Side-chain replacements in a minibinder against a DUF6916 domain

A glutamine on a loop, beside strands bearing phenylalanine, valine and isoleucine, marked the binding site on the target, a DUF6916 domain-containing protein from Gammaproteobacteria. A 94-residue minibinder lay across this site with its second and third helices. All structures and binding effects described here were computed, not measured.

Target sequence: MPEKLSLAELTKEMFSDYLGETFRLHLDNGDKIDMTLEEVTASRSHPIKGKEPTRQPFSILFCGPPPVLPQRMYTFEQEKMGMIENRFIVPIGEDQKGVYYQAVFS

Starting binder sequence: MDEYIDELFRRMGIDGEISEENRRILRRDVRLFFEVLEEEEDEDMIYLIVKALMAYLEFLEKAGKIPLVISSDEDRDEFIDSLLEIVRRYRRRR

Computed backbone of the complex, before any changes:
Amino acid sequence: MPEKLSLAELTKEMFSDYLGETFRLHLDNGDKIDMTLEEVTASRSHPIKGKEPTRQPFSILFCGPPPVLPQRMYTFEQEKMGMIENRFIVPIGEDQKGVYYQAVFS
Amino acid sequence: MDEYIDELFRRMGIDGEISEENRRILRRDVRLFFEVLEEEEDEDMIYLIVKALMAYLEFLEKAGKIPLVISSDEDRDEFIDSLLEIVRRYRRRR
Repeated sequence: MPEKLSLAELTKEMFSDYLGETFRLHLDNGDKIDMTLEEVTASRSHPIKGKEPTRQPFSILFCGPPPVLPQRMYTFEQEKMGMIENRFIVPIGEDQKGVYYQAVFS
Repeated sequence: MDEYIDELFRRMGIDGEISEENRRILRRDVRLFFEVLEEEEDEDMIYLIVKALMAYLEFLEKAGKIPLVISSDEDRDEFIDSLLEIVRRYRRRR
């Protein structure tokens, strides 16, 4: 039985297991759209001086169908990960494959 | 918050080059970024969100919605630093 994961439990490694998998983004009208997890990227290029983070911030990239959705807080889900609520998702690109969105996690 | 968004718009150089409708939409969208950033305490996370804001602005420019001129990687880095400065001042005053 899948259970909802808290935001504090999500890690880069968990999302990496689902590269290429389908996530479903919930719209306000009750519809869901399919998005593909394209990338999972650690965000820092070098160490933070004087600070030792216990968790590494990361970003994920989705590709979904047109038209471009507005940037806002969304809920999305994945069959095995469950519901991931209240994530800020931002359109950052578009090409012939689809529209690309970024979400950021710590 | 509005004065910090006004400063961001000024640094973007959009005062007379954006439709009133697109200006209103951009202000609404930027306000949401600031609200998200206000809740965040991790400096690495703040940096990531500011980079996401930069990517969003570039996307809007490519879509023809806002005038944004980024001529080089150095210009982009300077703009990101400017956004970070504004955001950090906003967060410290709250």

Each candidate was made from, and compared with, the best design at that point, called the parent sequence. Replacements always refer to the binder.

The first candidate was F33I/D42A. Phe33, in helix 2, had packed against the target's Gln71, Phe88 and Val90, while Asp42, in a loop, only grazed the target's Pro57. The pair was predicted to impair binding severely. No reliable bound arrangement emerged. Branched isoleucine may have been a poor stand-in for a flat ring, but the two effects could not be separated.

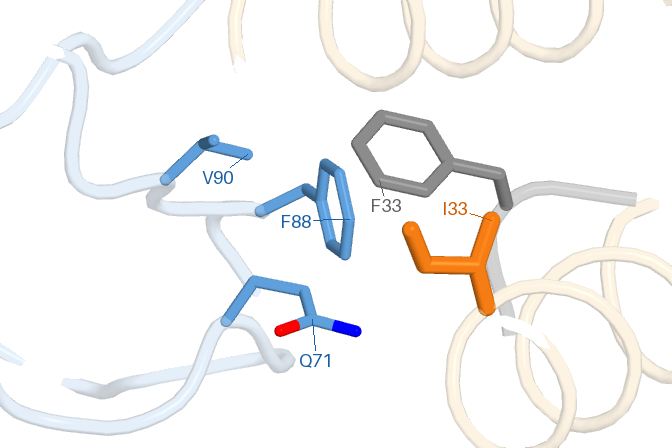
F33I is shown by target Gln71, Phe88 and Val90, with the old side chain in gray, the new one in orange and target residues in blue. Here and below, any dashes link polar atoms that lie close in one sampled model; the text goes by what most predictions agree on, which may be fewer bonds.

F33Y/A55F altered the same phenylalanine together with Ala55, which rested on the target's Ile92 from helix 3. Its predicted binding was judged far worse than that of the parent sequence. The binder could not be placed with confidence. Both replacements added bulk at existing contacts, so either might have caused crowding.

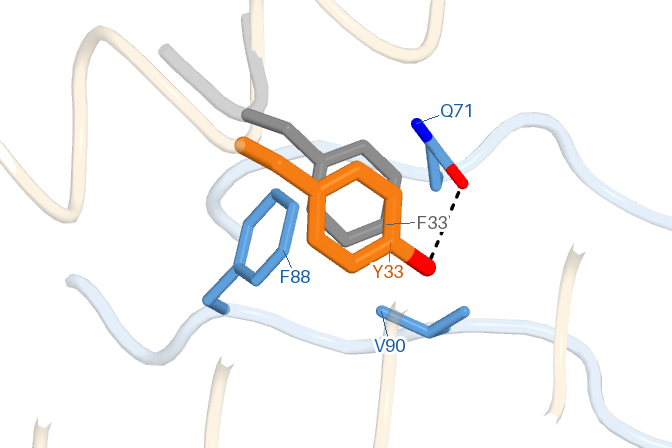
F33Y is shown with target Gln71, Phe88 and Val90.

M45F/L48D changed two residues of helix 3. Met45 had touched the target's Val104, Phe105 and Ser106, and Leu48 its Ser43, Pro57, Phe58 and Val104. In the computational screen, the pair was predicted to weaken binding greatly. The complex was too uncertain to interpret. Burying a carboxylate in a largely nonpolar patch would be costly, although the new phenylalanine may also have contributed.

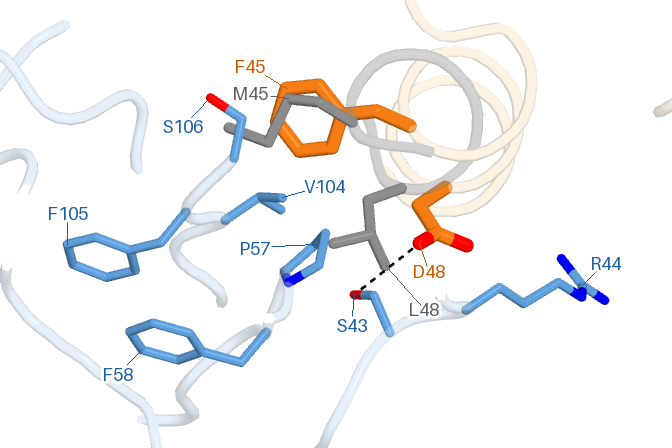
M45F and L48D are shown with target Ser43, Pro57, Phe58, Val104, Phe105 and Ser106.

M45A removed most of the side chain that lay against the target's Val104, Phe105 and Ser106. By prediction, this mutant should have bound more avidly than the parent sequence, and it became the new parent. Ala45 touched the target's Pro57, while the binder's Glu40 gained a hydrogen bond to target Ser106 and its Ile49 reached target Val104. The methionine may have kept these neighbors from settling onto the surface.

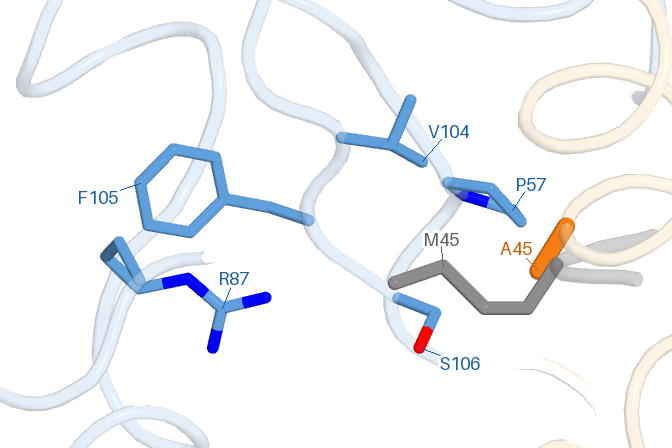
M45A is shown with target Pro57, Val104, Phe105 and Ser106.

A45S/A55G replaced the alanines that met the target's Pro57 and Ile92, respectively. Predicted affinity was lower than for the parent sequence. Ser45 contacted target Pro57 and Ser106, and the binder's Glu41 gained a salt bridge to target Lys51, but Gly55 made only glancing contact with target Pro91 and Ile92. Losing a methyl group and introducing a poor helix former at position 55 may have outweighed the gains, though neither replacement was tested alone.

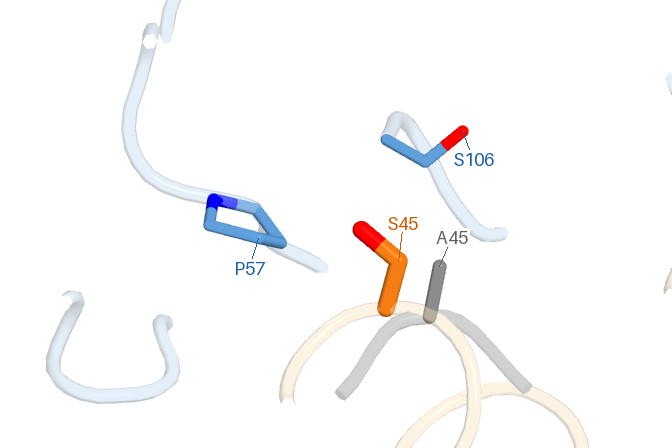
A45S is shown with target Pro57 and Ser106.

D44Q/Y56S involved both ends of the helix 3 contact surface. Asp44 had lain against the target's Ser45 and Pro57, and Tyr56 against its Gln71, Val90 and Pro91. Owing to these replacements, the modelled complex weakened sharply. Gln44 formed a hydrogen bond to target Ser43, whereas Ser56 scarcely reached the former partners of the tyrosine. The missing aromatic ring was a likely cause, although a cost from Gln44 could not be excluded.

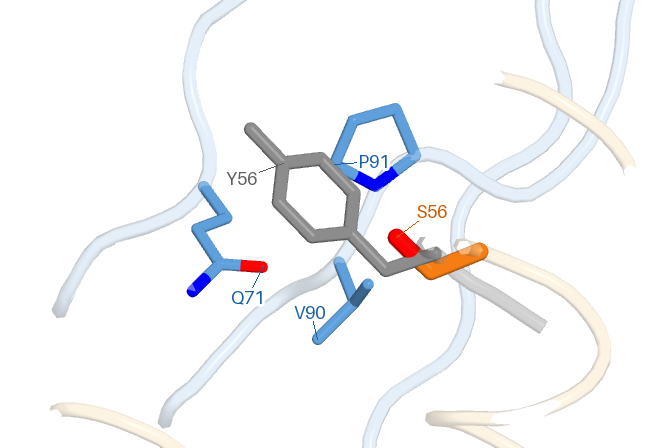
Y56S is shown with target Gln71, Val90 and Pro91.

L32Q/I49Y changed one residue in each contacting helix. Leu32 had packed on the target's Arg72 and Phe88, and Ile49 on its Val104. The pair was predicted to improve binding, and both replacements were carried forward. Gln32 kept the contact with Phe88 and hydrogen-bonded to the target's Gln71, while Tyr49 spanned Phe88 and Val104. An amide plausibly suited the polar edge of the site and a ring its nonpolar strands, but the share of each was unknown.

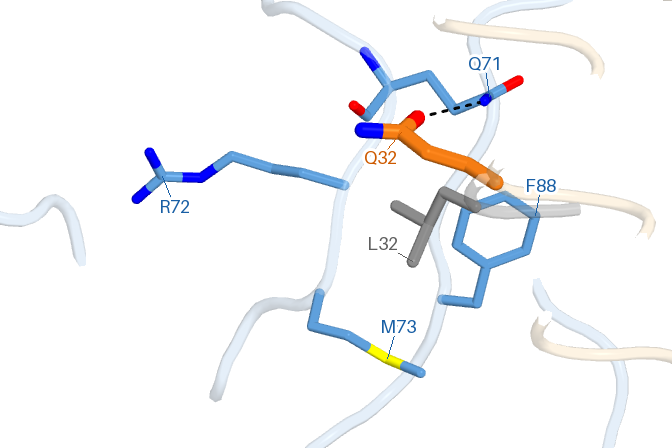
L32Q is shown with target Gln71, Arg72, Met73 and Phe88.

V36F/E40W replaced a helix 2 valine that sat on the target's Phe88 and the loop glutamate that hydrogen-bonded to its Ser106. Binding was computed to be much worse than for the parent sequence. No dependable binding mode was found. Two large rings may have overfilled this edge of the interface, and the glutamate's hydrogen-bond acceptor was also gone.

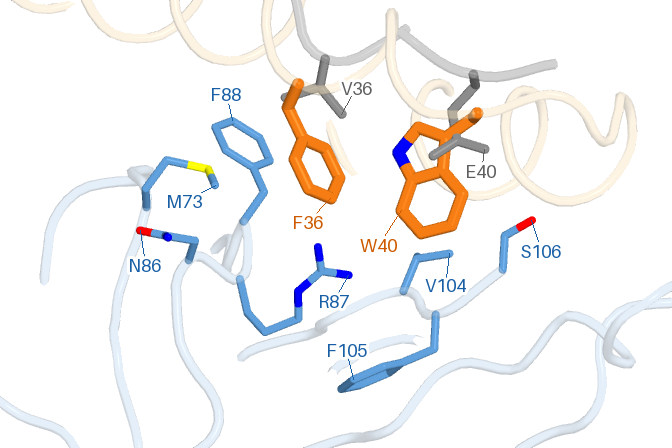
V36F and E40W are shown with target Met73, Phe88, Val104 and Ser106.

F33Y, now made alone, added a hydroxyl to the ring lying against the target's Gln71, Phe88 and Val90. It was predicted to weaken binding greatly. Tyr33 touched the same residues, so the contacts did not explain the loss. The longer side chain may have lacked room, or its hydroxyl may have been buried without a partner.

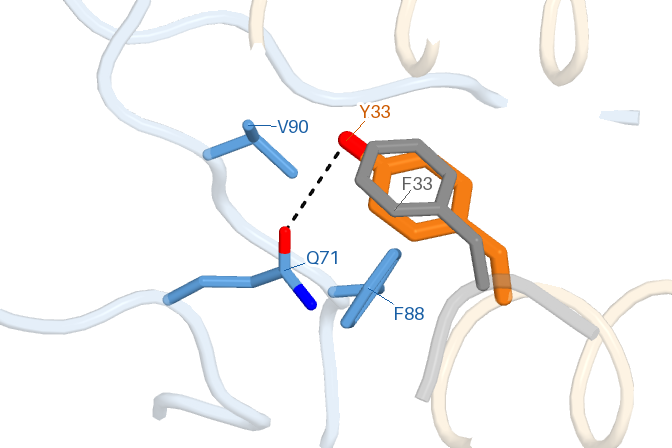
F33Y is shown against target Gln71, Phe88 and Val90.

L48V shortened the side chain that met the target's Ser43, Pro57, Phe58 and Val104. This mutant was expected to bind far less avidly than the parent sequence. Val48 retained only Val104. The binder's Asp44 gained a hydrogen bond to target Ser45 but lost a salt bridge to target Arg44, and its Ala45 left target Pro57. Nonpolar character alone was apparently insufficient without the reach to fill this patch.

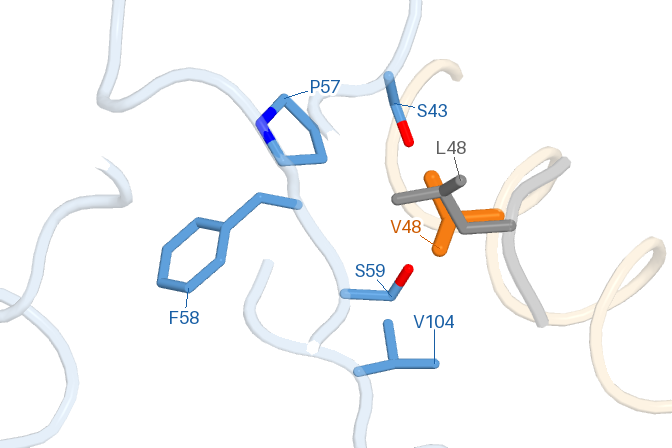
L48V is shown with target Ser43, Pro57, Phe58 and Val104.

Q32S replaced the glutamine that hydrogen-bonded to the target's Gln71 and touched its Phe88. The variant's computed affinity was lower than that of the parent sequence. Ser32 still met Phe88 but made no hydrogen bond to Gln71, suggesting that a polar group helped here only if it extended far enough.

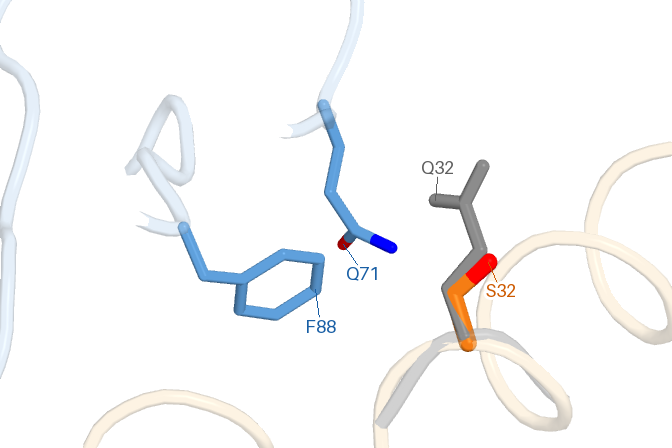
Q32S is shown with target Gln71 and Phe88.

A52Q lengthened a helix 3 residue that had only brushed the target's Val90, Ile92 and Gln102. With this replacement the modelled complex strengthened, and the candidate became the parent sequence. Gln52 packed against Val90 and Gln102 and hydrogen-bonded to both the backbone and the side chain of Gln102, although the binder's Tyr49 lost contact with target Phe88. The glutamine appeared to fill a gap while finding partners for its amide.

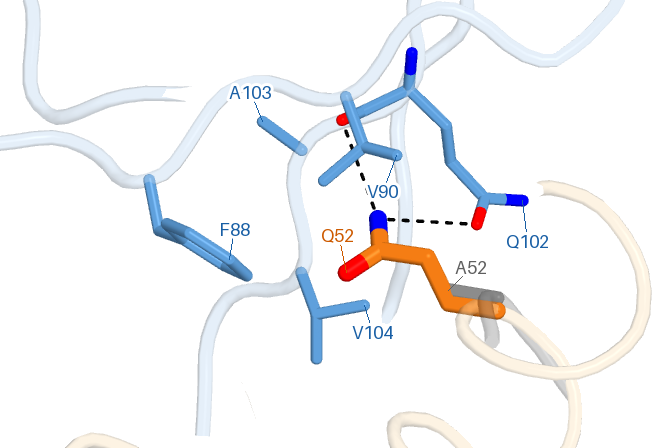
A52Q is shown with target Phe88, Val90, Gln102, Ala103 and Val104.

D29H/F59A altered Asp29 in helix 2, which touched the target's Gln71 and made a backbone hydrogen bond to it, and Phe59 in helix 3, which covered the target's Val68, Pro91, Ile92 and Gly93. The pair was expected to impair binding severely. No trustworthy complex was obtained. Removing the ring would have uncovered a broad nonpolar patch, but the histidine might also have disturbed the fit at Gln71.

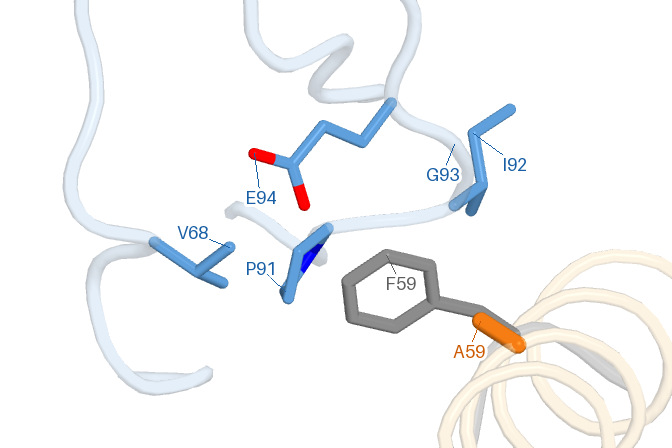
F59A is shown laid onto the pose of the parent sequence, with target Val68, Pro91, Ile92 and Gly93.

E61R reversed the charge of a helix 3 residue with no persistent target contact. Its predicted binding was judged about equivalent, and the parent sequence was kept. Arg61 likewise stayed clear of the target, which probably explained the indifference to charge. The binder's Tyr56 lost its contact with target Gln71 at no evident cost.

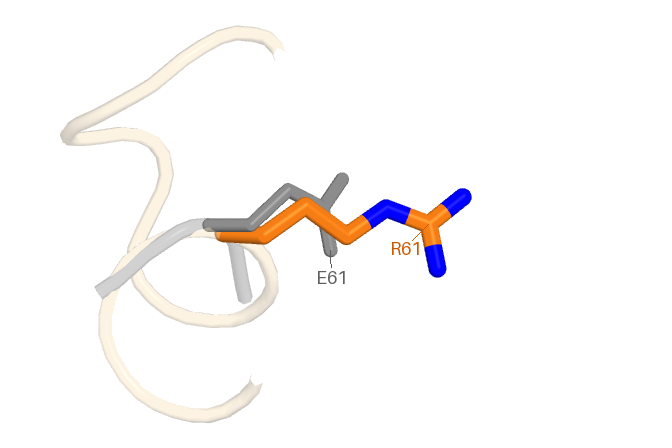
E61R is shown, with no target residue close enough to be drawn.

L48M exchanged the leucine against the target's Ser43, Pro57, Phe58 and Val104 for an unbranched side chain. It was predicted to leave binding essentially unchanged and was not adopted. Met48 preserved those contacts and added target Ser59. Unlike valine, methionine seemed long enough to fill the patch, though its extra reach brought no clear benefit.

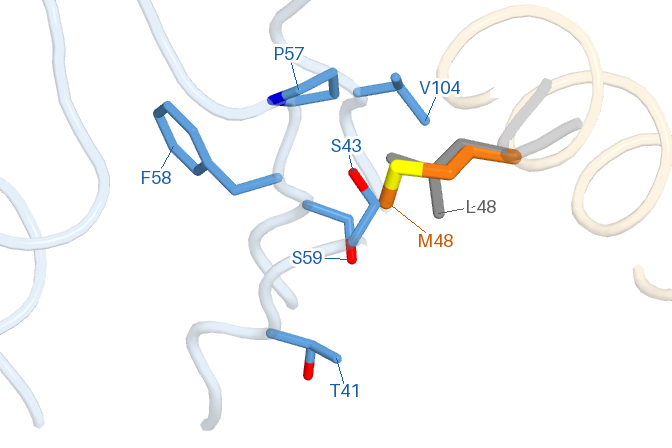
L48M is shown with target Ser43, Pro57, Phe58, Ser59 and Val104.

Q52R replaced the glutamine that packed on the target's Val90 and hydrogen-bonded to its Gln102. By prediction, the mutant should have bound far less avidly than the parent sequence. Its position on the target was left unresolved. Arginine is longer, charged and unable to accept hydrogen bonds through its side chain, any of which could have spoiled the fit.

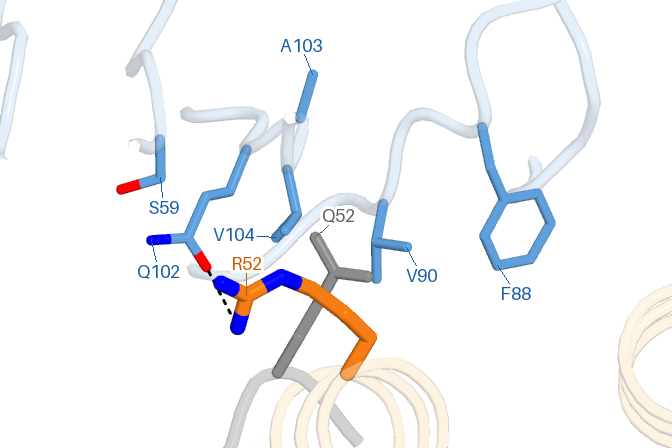
Q52R is shown with target Phe88, Val90, Gln102 and Val104.

F33H/L48M changed the ring against the target's Gln71, Phe88 and Val90 and the leucine against its Ser43, Pro57, Phe58 and Val104. Predicted affinity was similar to that of the parent sequence, which was retained. His33 kept the ring's contacts and added a hydrogen bond to Gln71, while Met48 gained target Ser59 and lost Val104. Since L48M alone had been predicted to be neutral, histidine appeared tolerable, suggesting that tyrosine had suffered from its length or hydroxyl placement more than from polarity itself.

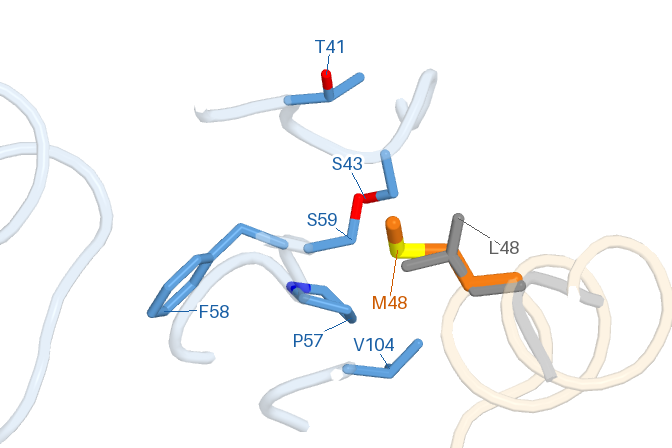
L48M is shown with target Ser43, Pro57, Phe58, Ser59 and Val104.

The best design overall carried L32Q/M45A/I49Y/A52Q. It was predicted to bind far better than the starting binder, with a confidently modelled interface in which Tyr49 also hydrogen-bonded to the backbone of target Val104.

Final binder sequence: MDEYIDELFRRMGIDGEISEENRRILRRDVRQFFEVLEEEEDEDAIYLYVKQLMAYLEFLEKAGKIPLVISSDEDRDEFIDSLLEIVRRYRRRR

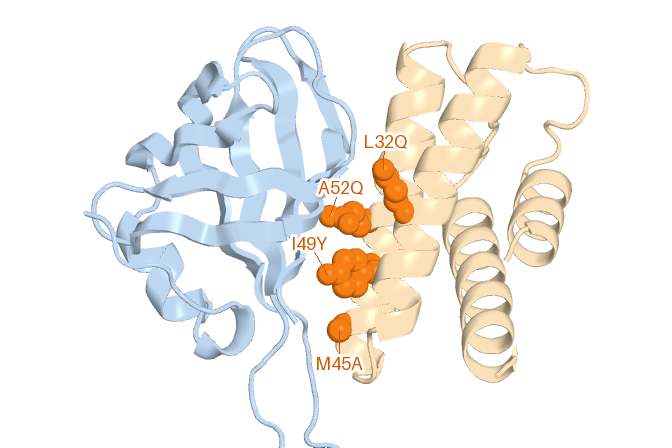
The whole final complex is shown with the target in pale blue, the binder in pale orange and the side chains that differ from the start as orange spheres.

Taken together, the predictions favored closely fitted nonpolar side chains supported by well-placed amides. Binder position 33 suited a compact ring, phenylalanine or apparently histidine, against the target's Gln71, Phe88 and Val90. Position 48 needed the reach of leucine or methionine toward target Pro57 and Phe58, and position 45 did better with alanine than methionine. Glutamine was favored at position 52, facing target Gln102, and at position 32, facing target Gln71. Evidence from paired replacements alone supported Tyr49 over target Val104, and keeping Ala55, Tyr56 and Phe59 along the target's Val90 to Gly93, as well as Asp29, Val36 and Glu40. The predictions argued against tyrosine at 33, valine at 48, serine at 32 and arginine at 52 and, less directly, against burying a charge at 48, adding large rings at 36 and 40, or removing those at 56 and 59.